# Substitutions in a nanobody against Q9W197

The site on the target, UniProt protein Q9W197, posed a mixed chemical problem. Nonpolar side chains lay among charged residues and exposed backbone groups, so a binder had to cover greasy surface without leaving polar atoms stranded from water. All structures and binding effects described here were computed, not measured.

Target sequence: RLRLQDIPALTQDHCRMRDPAEVERIINEFVIGGPERMQIVSDFDYTITKQRTEDGGAVPSSFGIFNACQSLPENFKAETDKLYHKYRPIEIDPHMPIAEKVQYMIEWWTKSGELTSGFPFDQSEIDQIASKYTHALRDRTHEFFADLQRLGIPTLVFSAGLGNSVVSVLRQANVLHPNVKVVSNFLQFRDGLLDGFQQPMIHTFNKNETVLNETSEYYDLVHTRDHIIVMGDSIGDADMASGVPASSHIMKIGFLFDHVEANMKKYMDTFDIVLVDDQTMDVPRTLLSLIEKQHKLNLE

Starting nanobody: EVQLVESGGGLVQPGGSLRLSCAASGFTFSPYYQIGWVRRAPGKGEELVAYIYPSSGNTWYADSVKGRFTISADISKNTAYLQMNSLRVEDTAVYYCARGTYLHWKSFAFDYWGQGTLVTVSS

Here is the predicted structure of the unmutated complex.
């Protein structure tokens, strides 16, 4: 049985836990089950990508990559910014019921689709812009995805951003291996022109079993994998694996970068492990290493 | 319907070379498809040897074959290739061509497989 004090990556000051005993329990369940019971569900923006580059530069979101393309209409960014300023406060309102918020999220994405319609667009522009950010993935992301591929662990990149950008970054970084699937908002084309986004749209409040149940294949493919690592950078990411059975063991890892003191309590209440200012994959990688090596030793 | 047909297997001496082909039909090499080569040696499990995204040219190789094997694709012929150089006895296996995609959920890694082609490396 592993103890947290013997796992150096989990004893660092920036690695915070509301309930260290529960984290220890989950790690030991993962070790007992081994790689064959594991699955990964991860957000993309600021979870696989860094919040900041080493030189302090900004990392664009997956929509930010799209918005940097030159073939977009001149007013495109300004119009999308207007939608953001109208709907973002509603999205984050702590008092509005989620059912009411959902109607505004549908309105927001409908209008975003209308803005993203009726003009030609060369998808290779996304690849050109994305190529600049293959170096902006968390340190040791290449090694993390290599380990997942080698271990045969199903990996879902689940993003409410723009899937075309997500895929482009991951593929050009050589981490989009056969075990990696992407569920996100993808551009739709009709007659060579943009025609909004493919349905259904993914937003903050359906980024969970609601969207995944519409593609029942996901849960059929992973039905024996009841040991889950969830990775995200926002509170809403904690629910990405909510469709699994109640008997499942879920480790929720949250990356906290902005407004650390103000957000610490909320993140600690939501995630099992909160990583403060961590621009690496070292904690997830450590978990995979323990699962593989200790499980193998237990079988010997 | 989707089909993958391998060819180019056979008997070769250690140090020799073979070129495997994977002719695809029922789909085109669009940007989101990958083509992989998976081998199964007698009494062993499956090993992913290499894959390519034919549209973008991005490739990957297992450590066991790096520097010896080269994967490529010809979009106009809808065909992928595995050039195998400096072959060794441990490369003896049935080699399968397989298709994957990051979008479709029919199978987690690869959703369509060829019938396989036997490569035997022996003196």
């Amino acid at each position: 049985r592993l103890r947290l004090q013997d796992i150096p990556a989990l004893t660092q000051d920036h690695c915070r836990m509301r309930d260290p005993a529960e984290v220890e329990r989950i790690i030991n369940e993962f070790v007992i089950g081994g790689p064959e019971r594991m699955q990964i569900v991860s957000d993309f923006d600021y979870t696989i990508t860094k919040q900041r580059t080493e030189d302090g530069g900004a990392v664009p979101s997956s929509f930010g990559i799209f918005n940097a393309c030159q073939s977009l209409p001149e007013n495109f960014k300004a119009e999308t910014d207007k939608l953001y300023h109208k709907y973002r406060p509603i999205e984050i309102d702590p008092h509005m019921p989620i059912a009411e918020k959902v109607q505004y999220m549908i309105e927001w994405w409908t209008k975003s689709g209308e803005l993203t319609s009726g003009f030609p667009f060369d998808q290779s522009e996304i690849d050109q812009i994305a190529s600049k950010y293959t170096h902006a993935l968390r340190d040791r992301t290449h090694e993390f995805f290599a380990d997942l591929q080698r271990l045969g662990i199903p990996t879902l990149v689940f993003s409410a951003g723009l899937g075309n950008s997500v895929v482009s970054v991951l593929r050009q970084a050589n981490v989009l291996h056969p075990n990696v699937k992407v569920v996100s908002n993808f551009l739709q084309f009709r007659d060579g022109l943009l025609d909004g986004f493919q349905q259904p749209m993914i937003h903050t409040f359906n980024k969970n079993e609601t969207v995944l149940n519409e593609t029942s294949e996901y849960y059929d493919l992973v039905h024996t994998r009841d040991h889950i690592i969830v990775m995200g950078d926002s509170i809403g990411d904690a629910d990405m694996a909510s469709g699994v059975p109640a008997s499942s063991h879920i480790m929720k890892i949250g990356f906290l970068f902005d407004h650390v003191e103000a957000n610490m309590k909320k993140y600690m209440d939501t995630f099992d492990i909160v990583l403060v200012d961590d621009q690496t994959m070292d904690v997830p990688r450590t978990l995979l290493s323990l699962i593989e090596k200790q499980h193998k030793l237990n079988l010997e | 319907e989707v089909q993958l047909v391998e060819s180019g297997g056979g008997l070769v001496q250690p140090g020799g070379s073979l070129r495997l082909s994977c002719a695809a039909s029922g789909f085109t090499f669009s940007p989101y498809y990958q083509i992989g080569w998976v081998r199964r040696a007698p009494g062993k499990g499956e090993e992913l040897v290499a894959y390519i995204y034919p549209s973008s040219g991005n490739t990957w190789y297992a450590d066991s074959v790096k520097g010896r094997f080269t994967i490529s694709a010809d979009i106009s012929k809808n065909t992928a290739y595995l050039q195998m150089n400096s072959l060794r006895v441990e490369d003896t296996a049935v080699y399968y061509c397989a298709r994957g995609t990051y979008l479709h959920w029919k199978s987690f890694a690869f959703d369509y497989w060829g019938q396989g082609t036997l490569v035997t490396v022996s003196s």

Numbering runs sequentially along each chain, without an antibody scheme. Below, residues numbered 149 or higher belong to the target and the rest to the binder.

In the starting model, the binder's CDR2 loop lay against target Arg171, Leu176 and His177. CDR3 ran along the strand bearing Lys181 and Val182, and several binder side chains converged on Pro178.

## Trial 1: A109Y

The CDR3 substitution A109Y was predicted to be neutral. Alanine had touched target Pro178, while tyrosine also reached Asn179 and Gly152, hydrogen bonding to the latter's backbone. Losses elsewhere, including the bond from the binder's Phe108 backbone to Lys181, may have offset these gains. The starting design remained the running best.

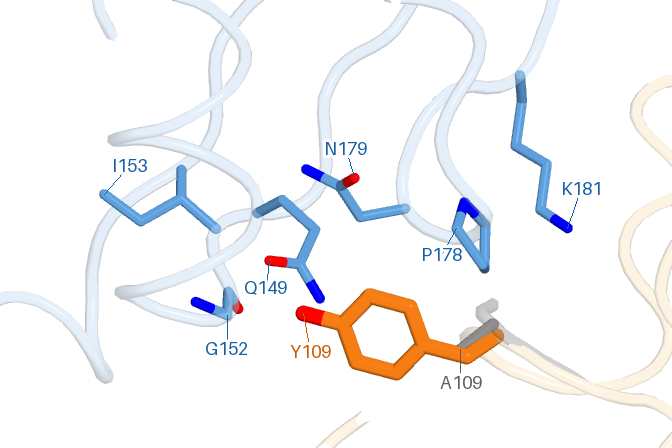
A109Y, with the old side chain gray, the new one orange, and target residues including Gly152, Pro178 and Asn179 blue. In every panel, a dashed line is a polar contact in that particular model; the description keeps to bonds found in a majority of the models.

## Trial 2: Y32H

Y32H, in CDR1, scored far below the running best and was dropped. Tyr32 had made no persistent contact with the target, yet the histidine variant could not be placed reliably. The contacts did not explain this, although tyrosine may have supported the shape of the binding loops.

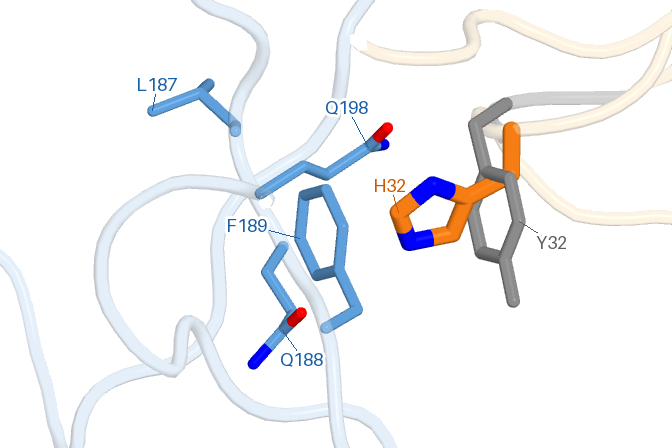
Y32H near target Leu187, Gln188 and Phe189, with the old binder superimposed on the new pose.

## Trial 3: A109F

A109F left predicted binding about the same, so alanine stayed. Like tyrosine, phenylalanine spread across target Gly152, Pro178 and Asn179, and the Phe108 backbone again lost its bond to Lys181. An aromatic ring evidently fitted here without offering a net benefit.

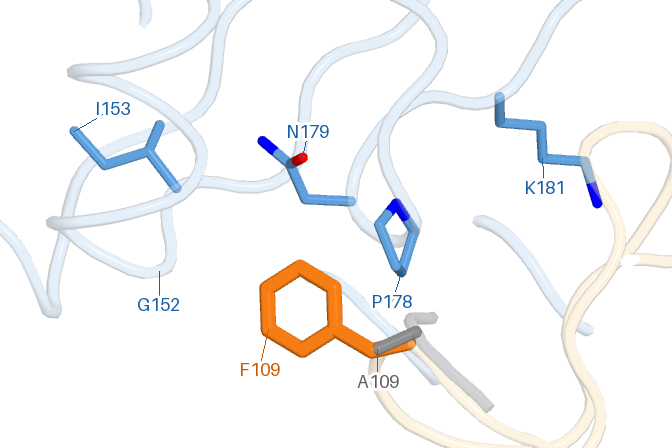
A109F beside target Gly152, Pro178 and Asn179.

## Trial 4: A109S

A109S was predicted to be deleterious and was not kept. Serine gave up alanine's contact with target Pro178, and its backbone bonded to Lys181 while that of Phe108 ceased to. A small polar side chain may have been a poor neighbour for the nonpolar proline ring.

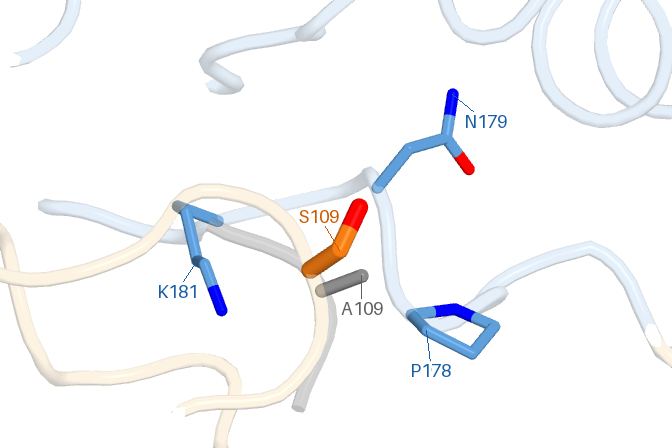
A109S beside target Pro178, Asn179 and Lys181.

## Trial 5: F108M

With F108M in CDR3, the nanobody was far less likely to bind, by the model. Phe108 had rested against target Pro154, Asn179 and Lys181, whereas methionine yielded no dependable pose. A flexible chain probably could not replace the broad, rigid ring, and phenylalanine was retained.

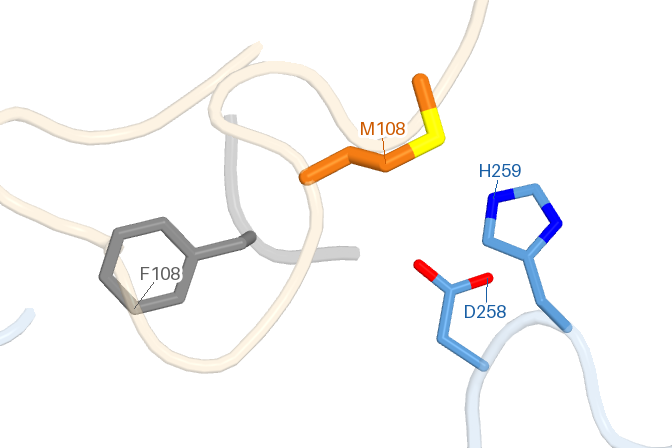
F108M near target Asp258 and His259, with the old binder superimposed on the new pose.

## Trial 6: A109G

A109G scored slightly above the starting design and became the running best. Packing against target Pro178 gave way to a hydrogen bond between the two backbones. Binder Phe108 gained contact with Val222 but lost its bond to Lys181. Glycine, lacking a side chain, may have allowed a backbone approach less accessible to alanine, serine or the aromatics.

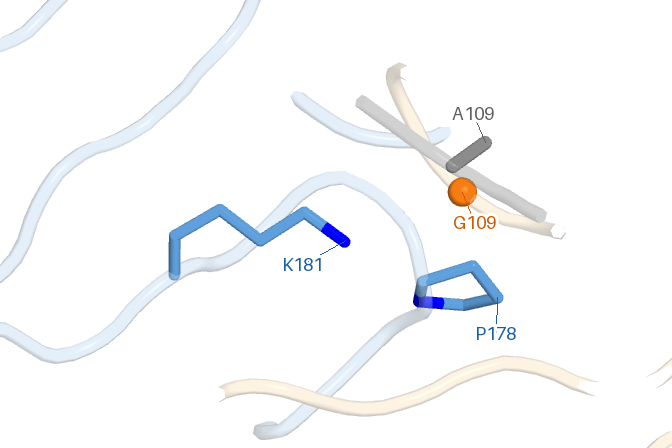
A109G beside target Pro178 and Lys181.

## Trial 7: K106S

K106S was predicted to be slightly deleterious, and lysine stayed. This CDR3 residue had only grazed target Glu217 and Leu221, and serine kept just a faint contact with Leu221. Losing a weak attraction to the negative glutamate could account for the small cost.

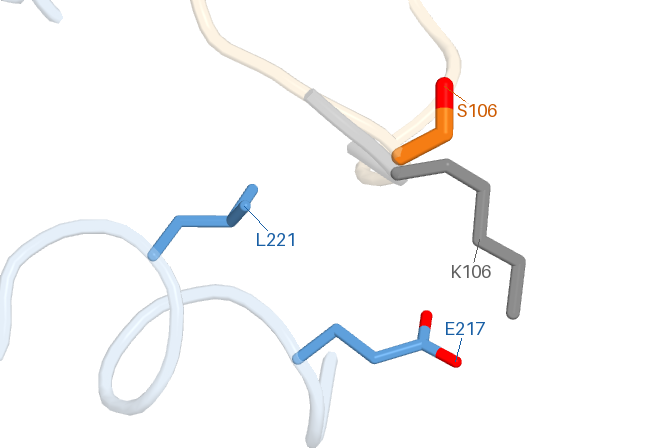
K106S beside target Glu217 and Leu221.

## Trial 8: F110M

F110M fell far below the running best and was rejected. Phe110, in CDR3, had leaned on target Pro178, and with methionine the modelled complex became uncertain. Aromatic faces pair well with proline rings, and this one may also have braced its own loop.

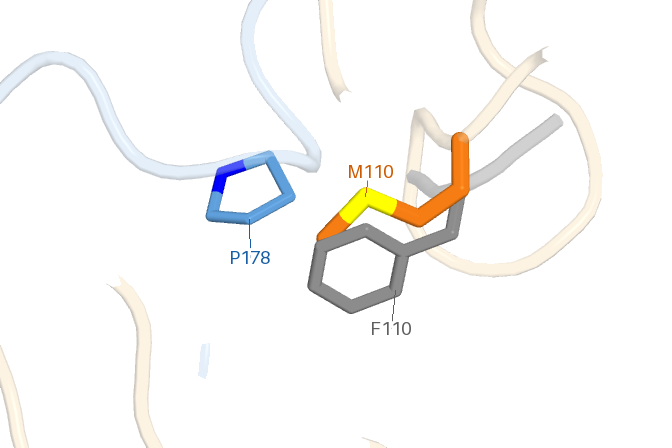
F110M beside target Pro178.

## Trial 9: T101D

T101D was predicted to be beneficial and joined A109G in the running best. Both threonine and aspartate bonded to target Lys181 through the CDR3 backbone, while neighbouring Tyr102 lost packing against Val182 and Phe186. The contacts alone therefore did not explain the gain. A negative charge near the lysine plausibly helped, although no salt bridge was seen.

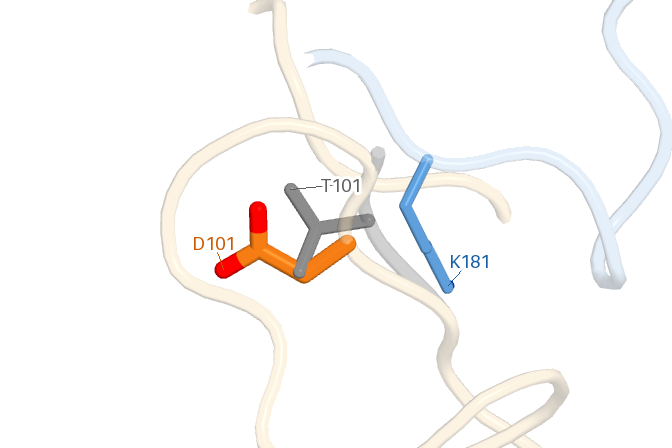
T101D beside target Lys181.

## Trial 10: Y102W

Y102W made binding less likely, by the model, and was set aside. Tyr102, in CDR3, had touched target Val167 and Leu176 while pairing its backbone with that of Val182. Tryptophan kept the packing and reached Phe186, but lost the hydrogen bond. Its larger ring may have pushed the loop away from the target strand.

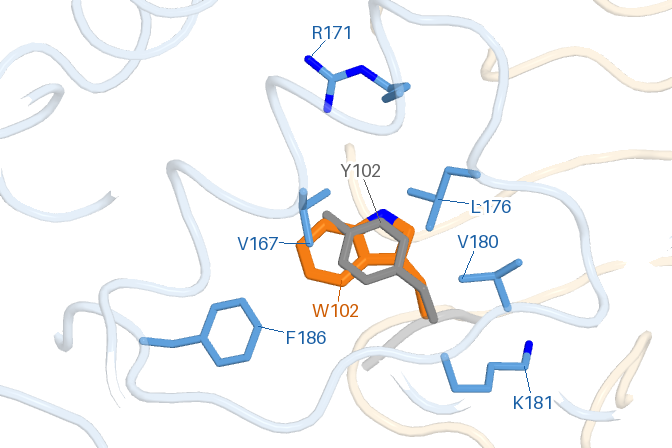
Y102W among target Val167, Leu176 and Phe186.

## Trial 11: D101E

D101E was predicted to be strongly deleterious, so aspartate remained. Its backbone bond to target Lys181 disappeared, and glutamate found no lasting partner. Binder Trp105 and Gly109 also lost contacts with that lysine. Since the charge was unchanged, the extra methylene group probably disturbed the local fit.

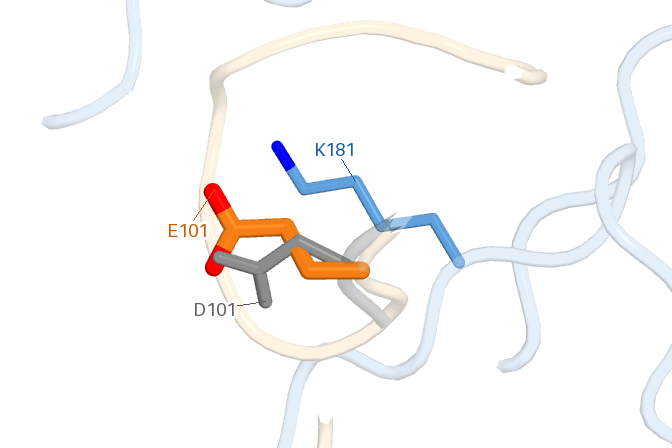
D101E beside target Lys181.

## Trial 12: Y102L

Y102L scored level with the running best and was not adopted. Leucine preserved tyrosine's contacts with target Val167 and Leu176 and the backbone bond to Val182, and added packing on Val182. CDR1 gained contacts with Asn164, Val167 and Arg171, but binder Leu48, Asn58 and Trp60 lost interactions with Gln149, Arg171 and His177, respectively. The aromatic ring thus appeared dispensable.

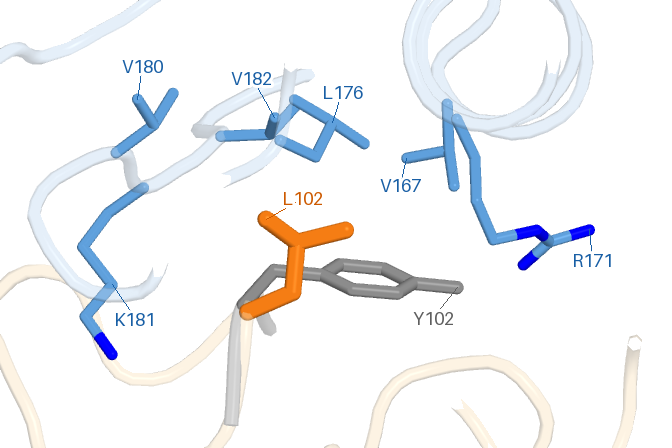
Y102L among target Val167, Leu176 and Val182.

## Trial 13: Y102V

Y102V scored above the running best and was carried forward. Valine gave up tyrosine's contact with target Val167 but nestled against Leu176 and Val182, keeping the backbone bond. Binder Tyr32 now touched Val167 and hydrogen bonded to Asn164. Leucine had produced the same surrounding changes without a gain, so these alone could not explain the result. Valine's compact, beta-branched side chain favors an extended backbone and may have suited pairing with the strand.

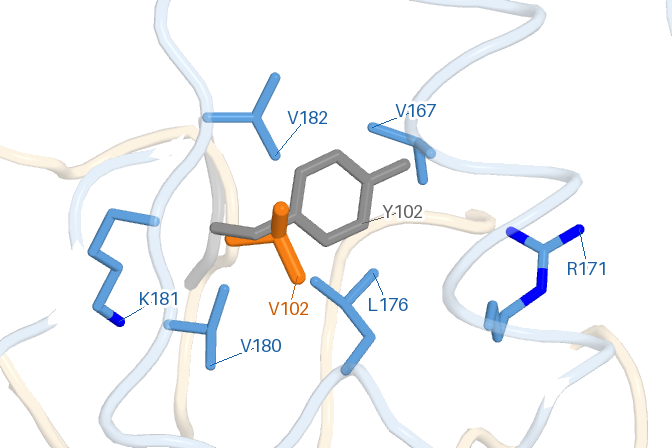
Y102V among target Val167, Leu176 and Val182.

## Trial 14: L103E

L103E was predicted to be neutral, leaving the running best unchanged. Glutamate maintained this CDR3 position's contact with target Phe186 and added a hydrogen bond to Gln198. Binder Gln34 and Tyr51 gained bonds to the Leu176 backbone, while Trp105 and Lys106 lost touch with Leu212 and Thr215. These changes may have cancelled out.

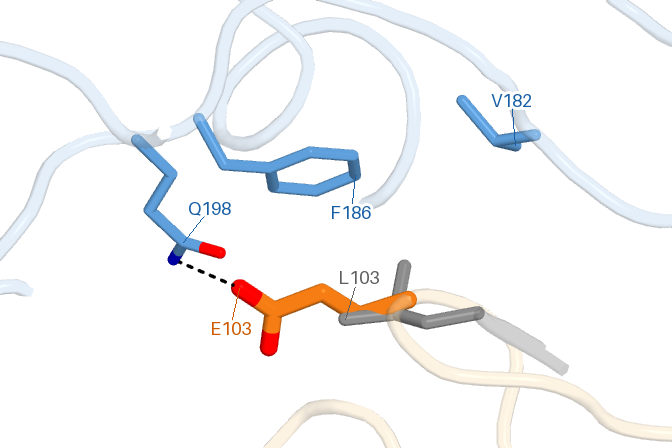
L103E beside target Val182, Phe186 and Gln198.

## The final design: T101D+Y102V+A109G

The best design overall carried T101D+Y102V+A109G. It scored far above the start, and its interface was predicted with confidence.

Final sequence: EVQLVESGGGLVQPGGSLRLSCAASGFTFSPYYQIGWVRRAPGKGEELVAYIYPSSGNTWYADSVKGRFTISADISKNTAYLQMNSLRVEDTAVYYCARGDVLHWKSFGFDYWGQGTLVTVSS

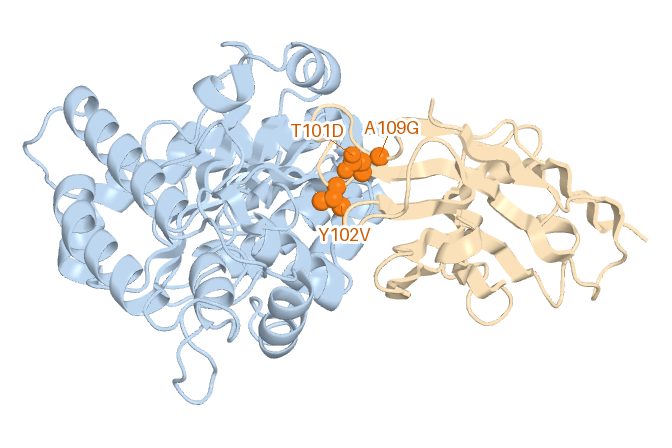
The final complex, with the target pale blue, the binder pale orange, and side chains that differ from the start as orange spheres.

## What this target wants from a binder

The predictions favored a CDR3 whose backbone could hydrogen bond to target Pro178, Lys181 and Val182. Compact residues served best at these points: aspartate at binder position 101, valine at 102 and, by a slight margin, glycine at 109. Aromatic rings were preferred over methionine at 108, against target Pro154 and Lys181, and at 110, against Pro178. Tyrosine was favored at 32, lysine had a small edge at 106, and 103 accepted leucine or glutamate. Binder Tyr51, Tyr53, Trp60 and Trp105 also lined the interface but were not varied.

The substitutions most to avoid, by the model, were Y32H, D101E, F108M and F110M, although each might look conservative. Tryptophan at 102 and serine at 109 were also disfavored. Overall, a close backbone fit flanked by aromatic packing appeared to matter more than added side-chain bulk.